# Mutating a nanobody against the phosphatase KdsC

The target is KdsC, the 3-deoxy-D-manno-octulosonate 8-phosphate phosphatase of Gammaproteobacteria: MQNRIEKAKKIKLLILDVDGVLTDAKLYFDEQGKEYKAFNVRDGLGIKLLQKAGIEVAVISGRASKPVELRMEMLGIKLVYLGQLDKGEAFKDIIAKVGCTADQAAHVGDDLIDLPVLIQVGLAIAVQDASEFILPYVDWQTHLTGGHGAVREVCDFILQAQGKMDGLVESFKKI

The starting binder is a 113-residue nanobody: QVQLVESGGGLVQPGRSLRLSCAASGYDISDLTIAWYRQAPGKQRELVASITGSGTTNYADSVKGRFTISRDNGKNTVYLQMNSLKPEDTAVYYCNVPRYDYWGQGTQVTVSS

Structure prediction before any mutation:
């Protein structure tokens, strides 16, 4: 726990996988092949709170998807890397654009394709229902599953570790 | 700095038991996966068992049912209980933190009549 807190204090950038992290890893299609995705609104607020606190949020996905593009636009996420077969290269580009070091980045992943980012970041996180084969390479595993609040759990933890959650709560109490 | 110190190795007869300990210092390993590897002379190092921060375990087929990995987070220590030892289990046993690629110095286990 204390190691996790010390790492979270340094975070300036949260990098998220989409499928299995922001979603429950299900693919929804209609009979014309139109894809749908379901996102968790509580994760959305967590992301907005991080941004308000000066923490950048980015997304790397192995899939290209219009619902993801729309969701990222709604959330004001500008660093969006879709269709990435090599997530490690996307990661290097992201930290260069943000101007931070790898140990100032956190990543939430769920499967093997996330390993190239997970092994480089300062705070590596797996969702509760992640592949067992990535668990050796993470700093902690969330209590909540992908698409069911795991990202919100991470956002809250980072804000608490940085001493920023109390100020956010007070800002919402204003009448 | 993480330091990993293995202990509990020795010379034992076939069919006997040993318990190995991996004590960590300088870092809290409670959330981390810890693995036991072994390396016999002239062979590649192989995974024996692993345990996640949540307590989920994994075993090599060659030791399944005979070895048990466990952790005591209060002592910052991981154990490998090795029952029904065979000559084929003779090796140097290492503990490892895969997240940071930290290794102990190893402890020798020799199973021989």
């Amino acid at each position: 726990m204390q190691n996790r807190i010390e790492k979270a204090k340094k975070i300036k950038l949260l990098i998220l996988d989409v499928d299995g992290v922001l979603t429950d890893a299900k693919l929804y299609f209609d009979e014309q092949g139109k894809e749908y995705k379901a996102f968790n609104v509580r994760d959305g607020l967590g992301i907005k709170l991080l941004q308000k606190a000066g923490i950048e949020v980015a997304v790397i996905s192995g899939r290209a998807s219009k619902p993801v593009e729309l969701r990222m636009e709604m959330l004001g996420i500008k660093l969006v890397y879709l269709g990435q077969l090599d997530k490690g290269e996307a990661f290097k580009d992201i930290i260069a654009k943000v101007g931070c070091t790898a140990d100032q980045a956190a990543h939430v992943g769920d499967d093997l394709i996330d390993l190239p980012v997970l092994i480089q970041v300062g705070l590596a996180i797996a969702v509760q229902d992640a592949s067992e084969f990535i668990l050796p390479y993470v700093d902690w595993q969330t209590h909540l599953t992908g698409g069911h609040g795991a990202v919100r759990e991470v956002c809250d933890f980072i804000l608490q570790a940085q001493g920023k959650m109390d100020g956010l709560v007070e800002s919402f109490k204003k009448i | 700095q993480v330091q990993l110190v293995e202990s509990g190795g020795g010379l034992v007869q076939p069919g006997r038991s040993l318990r190995l300990s991996c004590a960590a210092s300088g870092y809290d390993i409670s959330d981390l996966t810890i693995a036991w590897y072994r390396q016999a002379p002239g062979k590649q190092r192989e995974l024996v068992a692993s345990i996640t921060g949540s307590g989920t375990t994994n075993y090599a087929d060659s030791v399944k049912g005979r070895f048990t990995i466990s952790r005591d987070n209060g002592k910052n220590t991981v154990y490998l209980q090795m029952n029904s030892l065979k000559p084929e289990d003779t090796a140097v046993y290492y503990c490892n933190v895969p997240r940071y690629d930290y290794w102990g110095q190893g402890t020798q286990v020799t199973v021989s009549s």

The site on KdsC combines its N-terminus, from Met1 to Lys7, with a patch around Leu118, Val121 and the stretch from Glu132 to Asp139. The nanobody meets it mainly through its CDR1 and CDR3 loops. Numbering runs sequentially along each chain, without an antibody scheme.

All structures and outcomes here are computed predictions, and none has been measured. In each round, a script mutates the best nanobody so far, and the variant is compared with that running best.

## Round 1: Arg99Met

Arg99, in CDR3, forms a salt bridge with target Asp139, hydrogen-bonds to the backbone of Leu118, Val121 and Pro136, and lies against Tyr137 through Asp139. With methionine, predicted affinity decreases sharply. No reliable binding pose emerges, plausibly because methionine has neither the charge nor the side-chain hydrogen-bond donors.

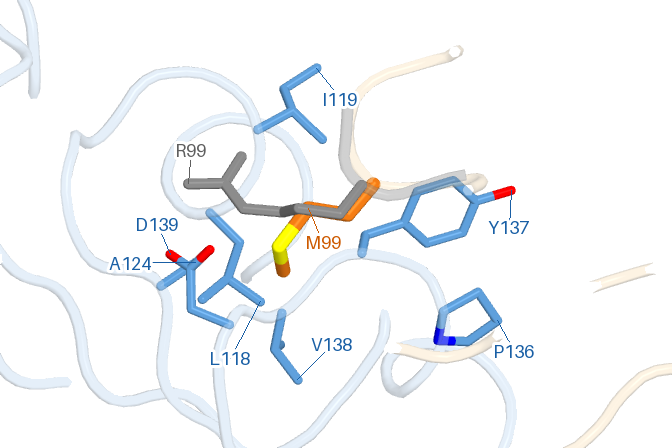
Arg99Met overlaid on the earlier pose, with the old side chain gray, the new one orange and target residues, including Leu118 and Asp139, blue. In every panel, a dashed line is a polar contact in that particular model; the text follows the consensus of the predictions, so the two can differ.

## Round 2: Asp31Glu + Asn58Lys

Asp31 in CDR1 makes a salt bridge with target Arg4, while Asn58 in CDR2 has no consistent partner. Predicted affinity increases, and this variant becomes the running best.

Glu31 keeps the bridge, packs against Arg4 and hydrogen-bonds to the target's Met1 backbone. Lys58 only grazes target Glu132 and Phe133. This round cannot separate their contributions.

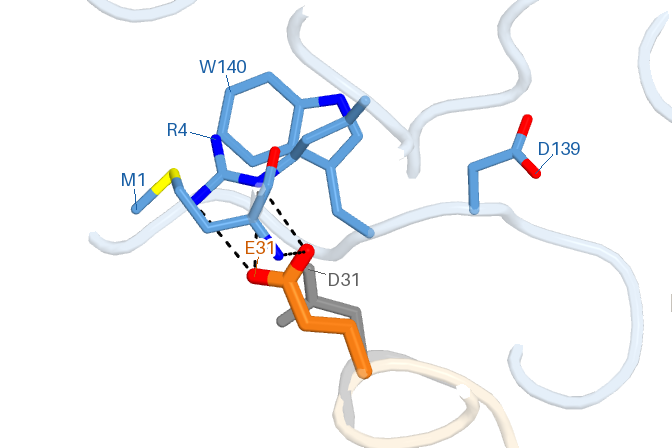
Asp31Glu beside target Met1 and Arg4.

## Round 3: Arg99Gln

Arg99 still pairs with target Asp139 and bonds to the Val121 backbone. Glutamine brings a large decrease in predicted affinity, and the binder cannot be placed with confidence. A shorter, neutral amide apparently cannot stand in for arginine.

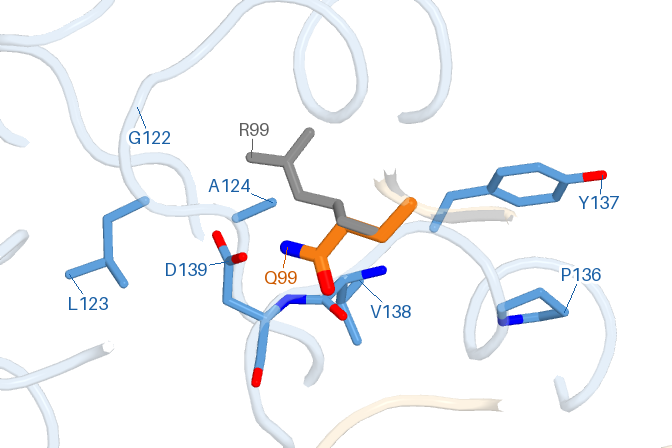
Arg99Gln overlaid on the earlier pose, near target Pro136 and Asp139.

## Round 4: Thr33Leu

Thr33, in CDR1, hydrogen-bonds to the backbone of target Leu135 and rests against Pro136. Predicted affinity decreases steeply with leucine. Its branched shape may fit poorly, but there is no dependable pose to check that against.

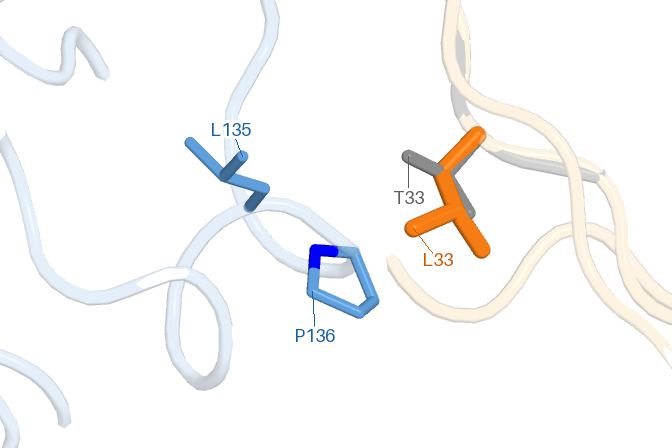
Thr33Leu overlaid on the earlier pose, beside target Leu135 and Pro136.

## Round 5: Arg99Lys

Lysine preserves the positive charge that Arg99 presents to target Asp139. Predicted affinity decreases greatly, and the pose is uncertain. Charge alone seems insufficient: arginine's flat guanidinium group can donate hydrogen bonds across a wider span than lysine's amine.

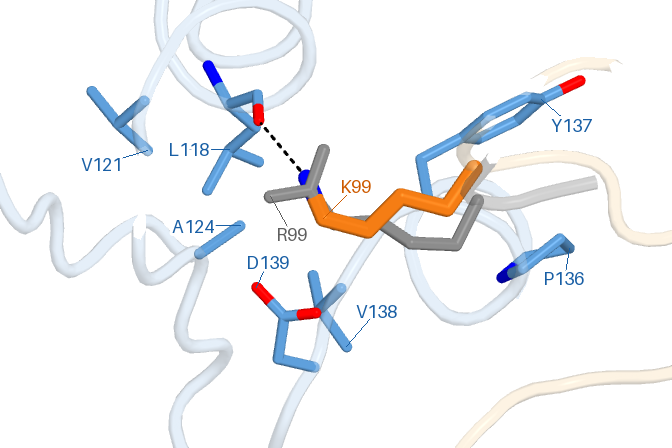
Arg99Lys among target Leu118, Val121 and Asp139.

## Round 6: Thr33Phe

An aromatic ring replaces the threonine that bonds to target Leu135 and touches Pro136. Predicted affinity increases sharply, and Phe33 joins the running best.

The hydrogen bond is gone, but the ring packs against both target residues. Since leucine fared badly here, the benefit probably comes from a flat face that suits this patch, beyond simple hydrophobicity.

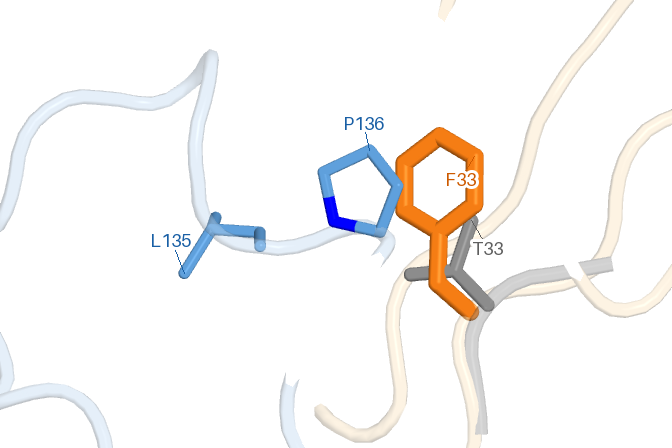
Thr33Phe beside target Leu135 and Pro136.

## Round 7: Glu31Asp

This mutation reverts Glu31, which touches target Met1 and Arg4, while retaining the binder's Lys58. Predicted affinity decreases.

Asp31 keeps the salt bridge and backbone bond but stops packing against Arg4, and a new bond from binder Ser30 to Met1 does not compensate. Glutamate's extra methylene thus appears useful in itself.

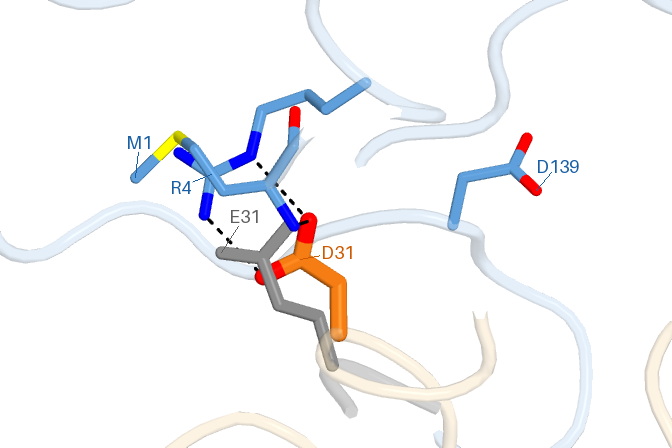
Glu31Asp near target Met1 and Arg4.

## Round 8: Leu32Glu

Leu32, in CDR1, sits against target Asp139. Glutamate causes a large decrease in predicted affinity and leaves no convincing pose. Repulsion between neighboring carboxylates is a likely contributor.

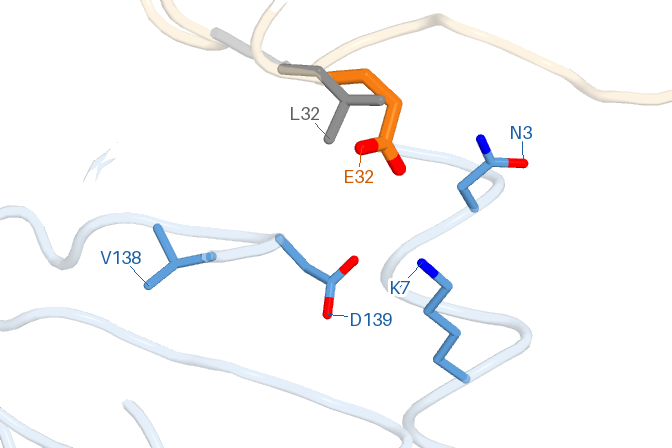
Leu32Glu near target Lys7 and Asp139.

## Round 9: Tyr27His

Tyr27, in CDR1, leans on target Asn3. With histidine, predicted affinity increases, so the mutation is carried forward.

His27 keeps the packing and adds a hydrogen bond to Asn3. Binder Asp28 now touches target Gln2 and rearranges its bonding to Asn3, while binder Tyr100 loses its hydrogen bond to target Lys7. The smaller ring may let the loop settle closer to the N-terminus.

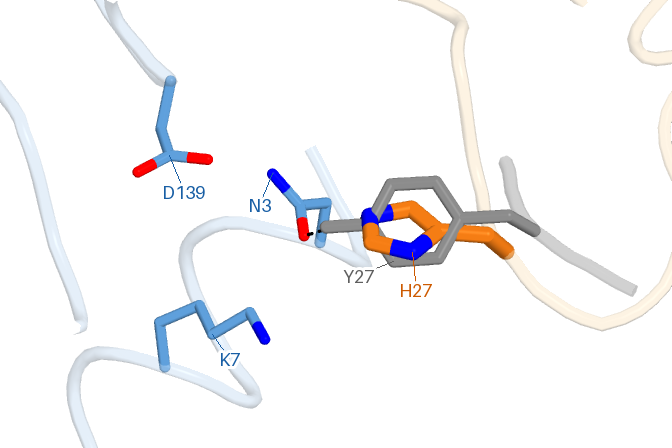
Tyr27His near target Asn3 and Lys7.

## Round 10: Arg99Gly

Glycine removes the side chain that reaches target Leu118, Val121 and Asp139. Predicted affinity decreases heavily, with no trustworthy placement of the binder. The main-chain bond to target Pro136 remains possible in principle, but is apparently not enough.

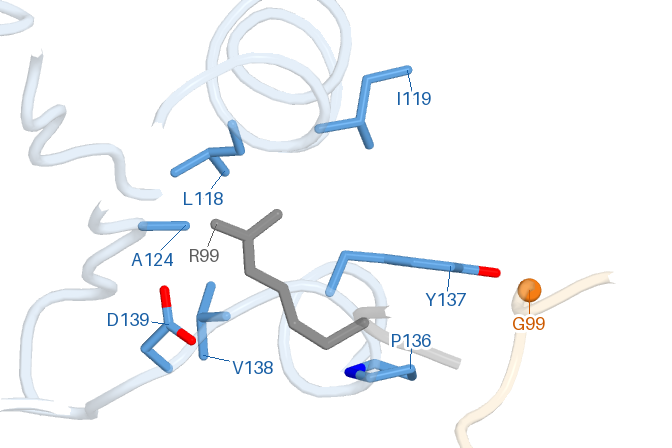
Arg99Gly overlaid on the earlier pose, near target Leu118, Pro136 and Asp139.

## Round 11: Asp28Leu

Asp28, in CDR1, hydrogen-bonds to the backbone of target Met1, Gln2 and Asn3. Leucine decreases predicted affinity.

It retains packing against Gln2 and a main-chain bond to Asn3, but its side chain cannot accept hydrogen bonds. Aspartate probably suits the exposed backbone NH groups at the start of the target's helix.

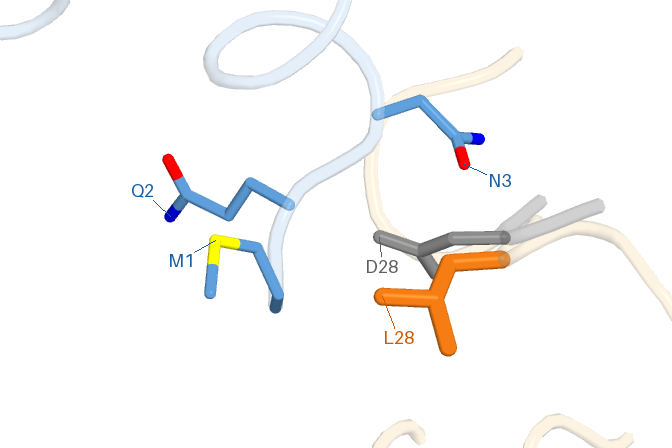
Asp28Leu beside target Met1, Gln2 and Asn3.

## Round 12: Leu32Ile

The leucine against target Asp139 becomes its isomer. The result is a large decrease in predicted affinity.

Ile32 only brushes target Asn3 and Asp139, and the binder's Asp28 and Glu31 lose some N-terminal contacts. Branching closer to the backbone may shift the whole loop.

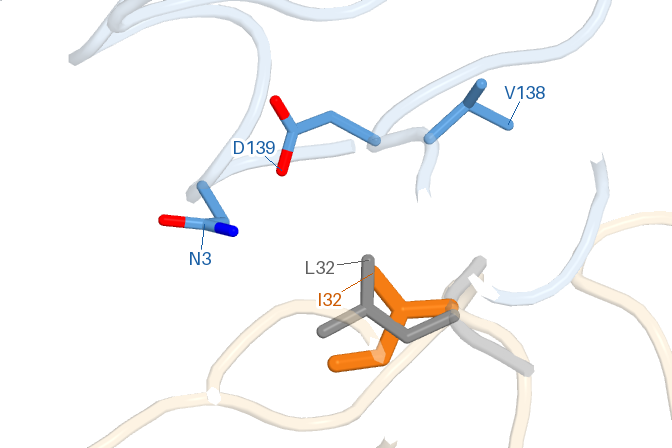
Leu32Ile near target Asn3 and Asp139.

## Round 13: Ser30Trp

Ser30, in CDR1, hydrogen-bonds to the target's Met1 backbone. Predicted affinity decreases sharply with tryptophan.

The ring packs against Met1 without that bond, and binder Asp28 no longer packs against target Gln2, although binder Tyr100 regains its bond to target Lys7. The added bulk probably disturbs a close polar fit.

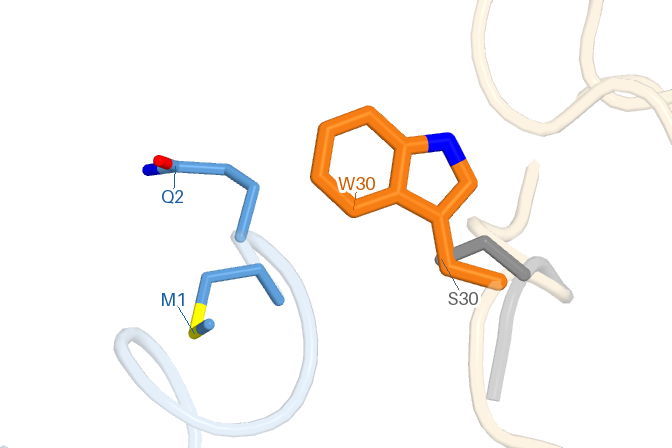
Ser30Trp beside target Met1 and Gln2.

## Round 14: Glu31Gln + Phe33His

Glu31 touches target Met1 and pairs with Arg4, while Phe33 covers target Leu135 and Pro136. Together, the mutations greatly decrease predicted affinity.

Gln31 trades the salt bridge for a hydrogen bond, His33 keeps the same packing partners, and binder Asp28 loses contacts. The lost charge, the more polar ring or both could be responsible.

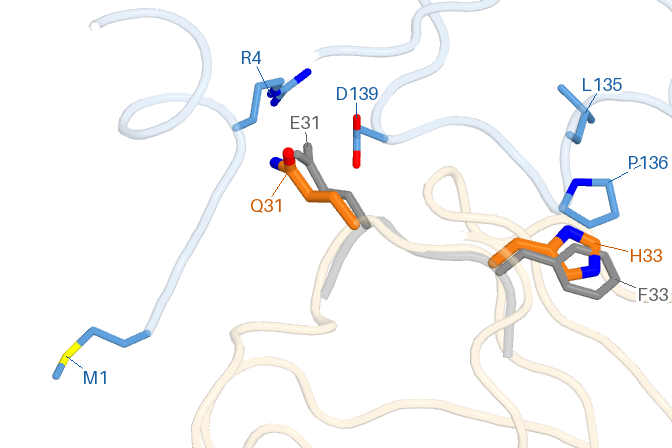
Glu31Gln + Phe33His with target Arg4, Leu135 and Pro136.

## Round 15: Arg99Trp

A large aromatic group replaces the arginine linking target Asp139 with the Leu118 and Val121 backbone. Predicted affinity decreases steeply, and no clear pose is found. A rigid, neutral indole presumably cannot reproduce that polar network.

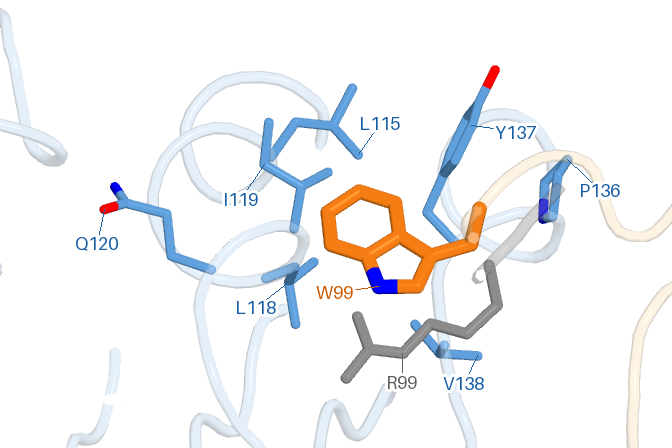
Arg99Trp overlaid on the earlier pose, near target Leu118 and Tyr137.

## Round 16: Glu31Asp

With His27 now in the binder, Glu31 packs against target Met1 and Arg4 and forms a salt bridge with the latter. Shortening it again decreases predicted affinity.

This time Asp31 keeps both kinds of contact with Arg4, but exchanges packing against Met1 for a backbone hydrogen bond. Each reversion gives up some packing, which suggests that glutamate's length matters.

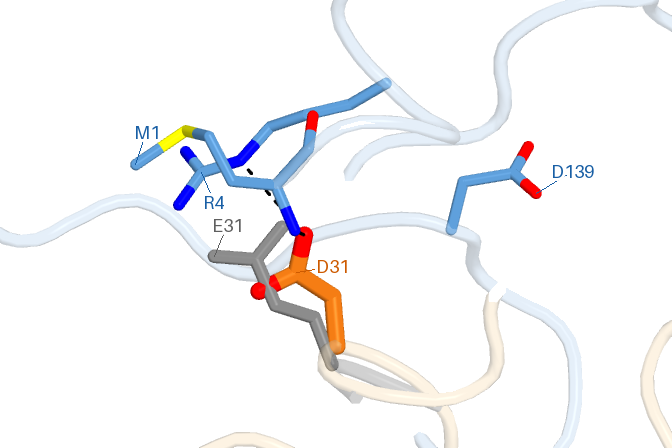
Glu31Asp with target Met1, Arg4 and Asp139.

## Round 17: Leu32Arg

Arginine puts a positive charge where Leu32 meets target Asp139. Predicted affinity decreases by a wide margin.

Arg32 forms a salt bridge with Asp139 and bonds to the target's Val138 backbone, and the binder's Arg99 and Tyr100 gain hydrogen bonds. However, Arg32 lies near positively charged target Lys7, and binder Asp28 and Glu31 lose contacts. Those costs seem to outweigh the gains.

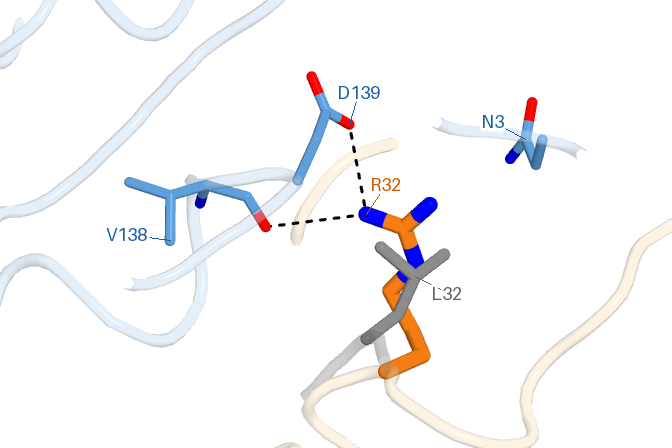
Leu32Arg near target Val138 and Asp139.

## What KdsC wants from a binder

The best design comes from round 9 and carries Tyr27His + Asp31Glu + Thr33Phe + Asn58Lys, with a large increase in predicted affinity over the start and a confidently modelled interface.

Its sequence is: QVQLVESGGGLVQPGRSLRLSCAASGHDISELFIAWYRQAPGKQRELVASITGSGTTKYADSVKGRFTISRDNGKNTVYLQMNSLKPEDTAVYYCNVPRYDYWGQGTQVTVSS

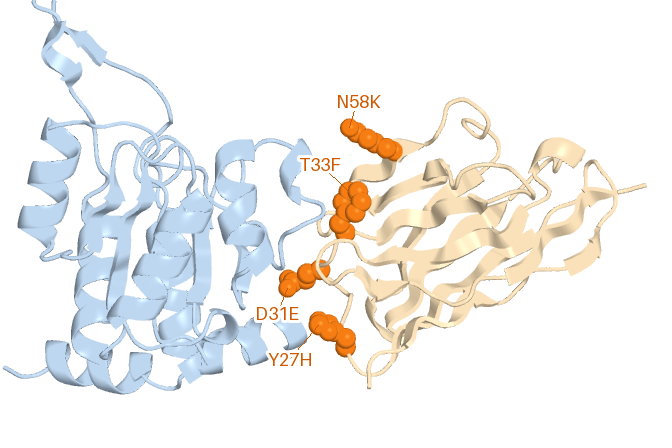
The final complex, with the target pale blue, the binder pale orange and the mutated side chains as orange spheres.

The predictions favor arginine at binder position 99, reaching both target Asp139 and the nearby backbone, and leucine at 32, where even an isomer appears to unsettle CDR1. At 33 they favor phenylalanine over target Leu135 and Pro136.

Along the target's N-terminus, they favor polar binder residues: histidine at 27 for Asn3, aspartate at 28 and serine at 30 for the backbone, and glutamate at 31 for Arg4. Binder Lys58 pairs with target Glu132 in the final model, but its effect is never isolated. The binder's Pro98 and Tyr100 also make contact and remain untested.

The changes to avoid, by these predictions, are replacing Arg99 or Leu32, shortening Glu31, placing leucine at 28 or 33, and crowding position 30 with tryptophan. Even a new salt bridge can be a poor trade if it brings like charges together or costs neighboring contacts.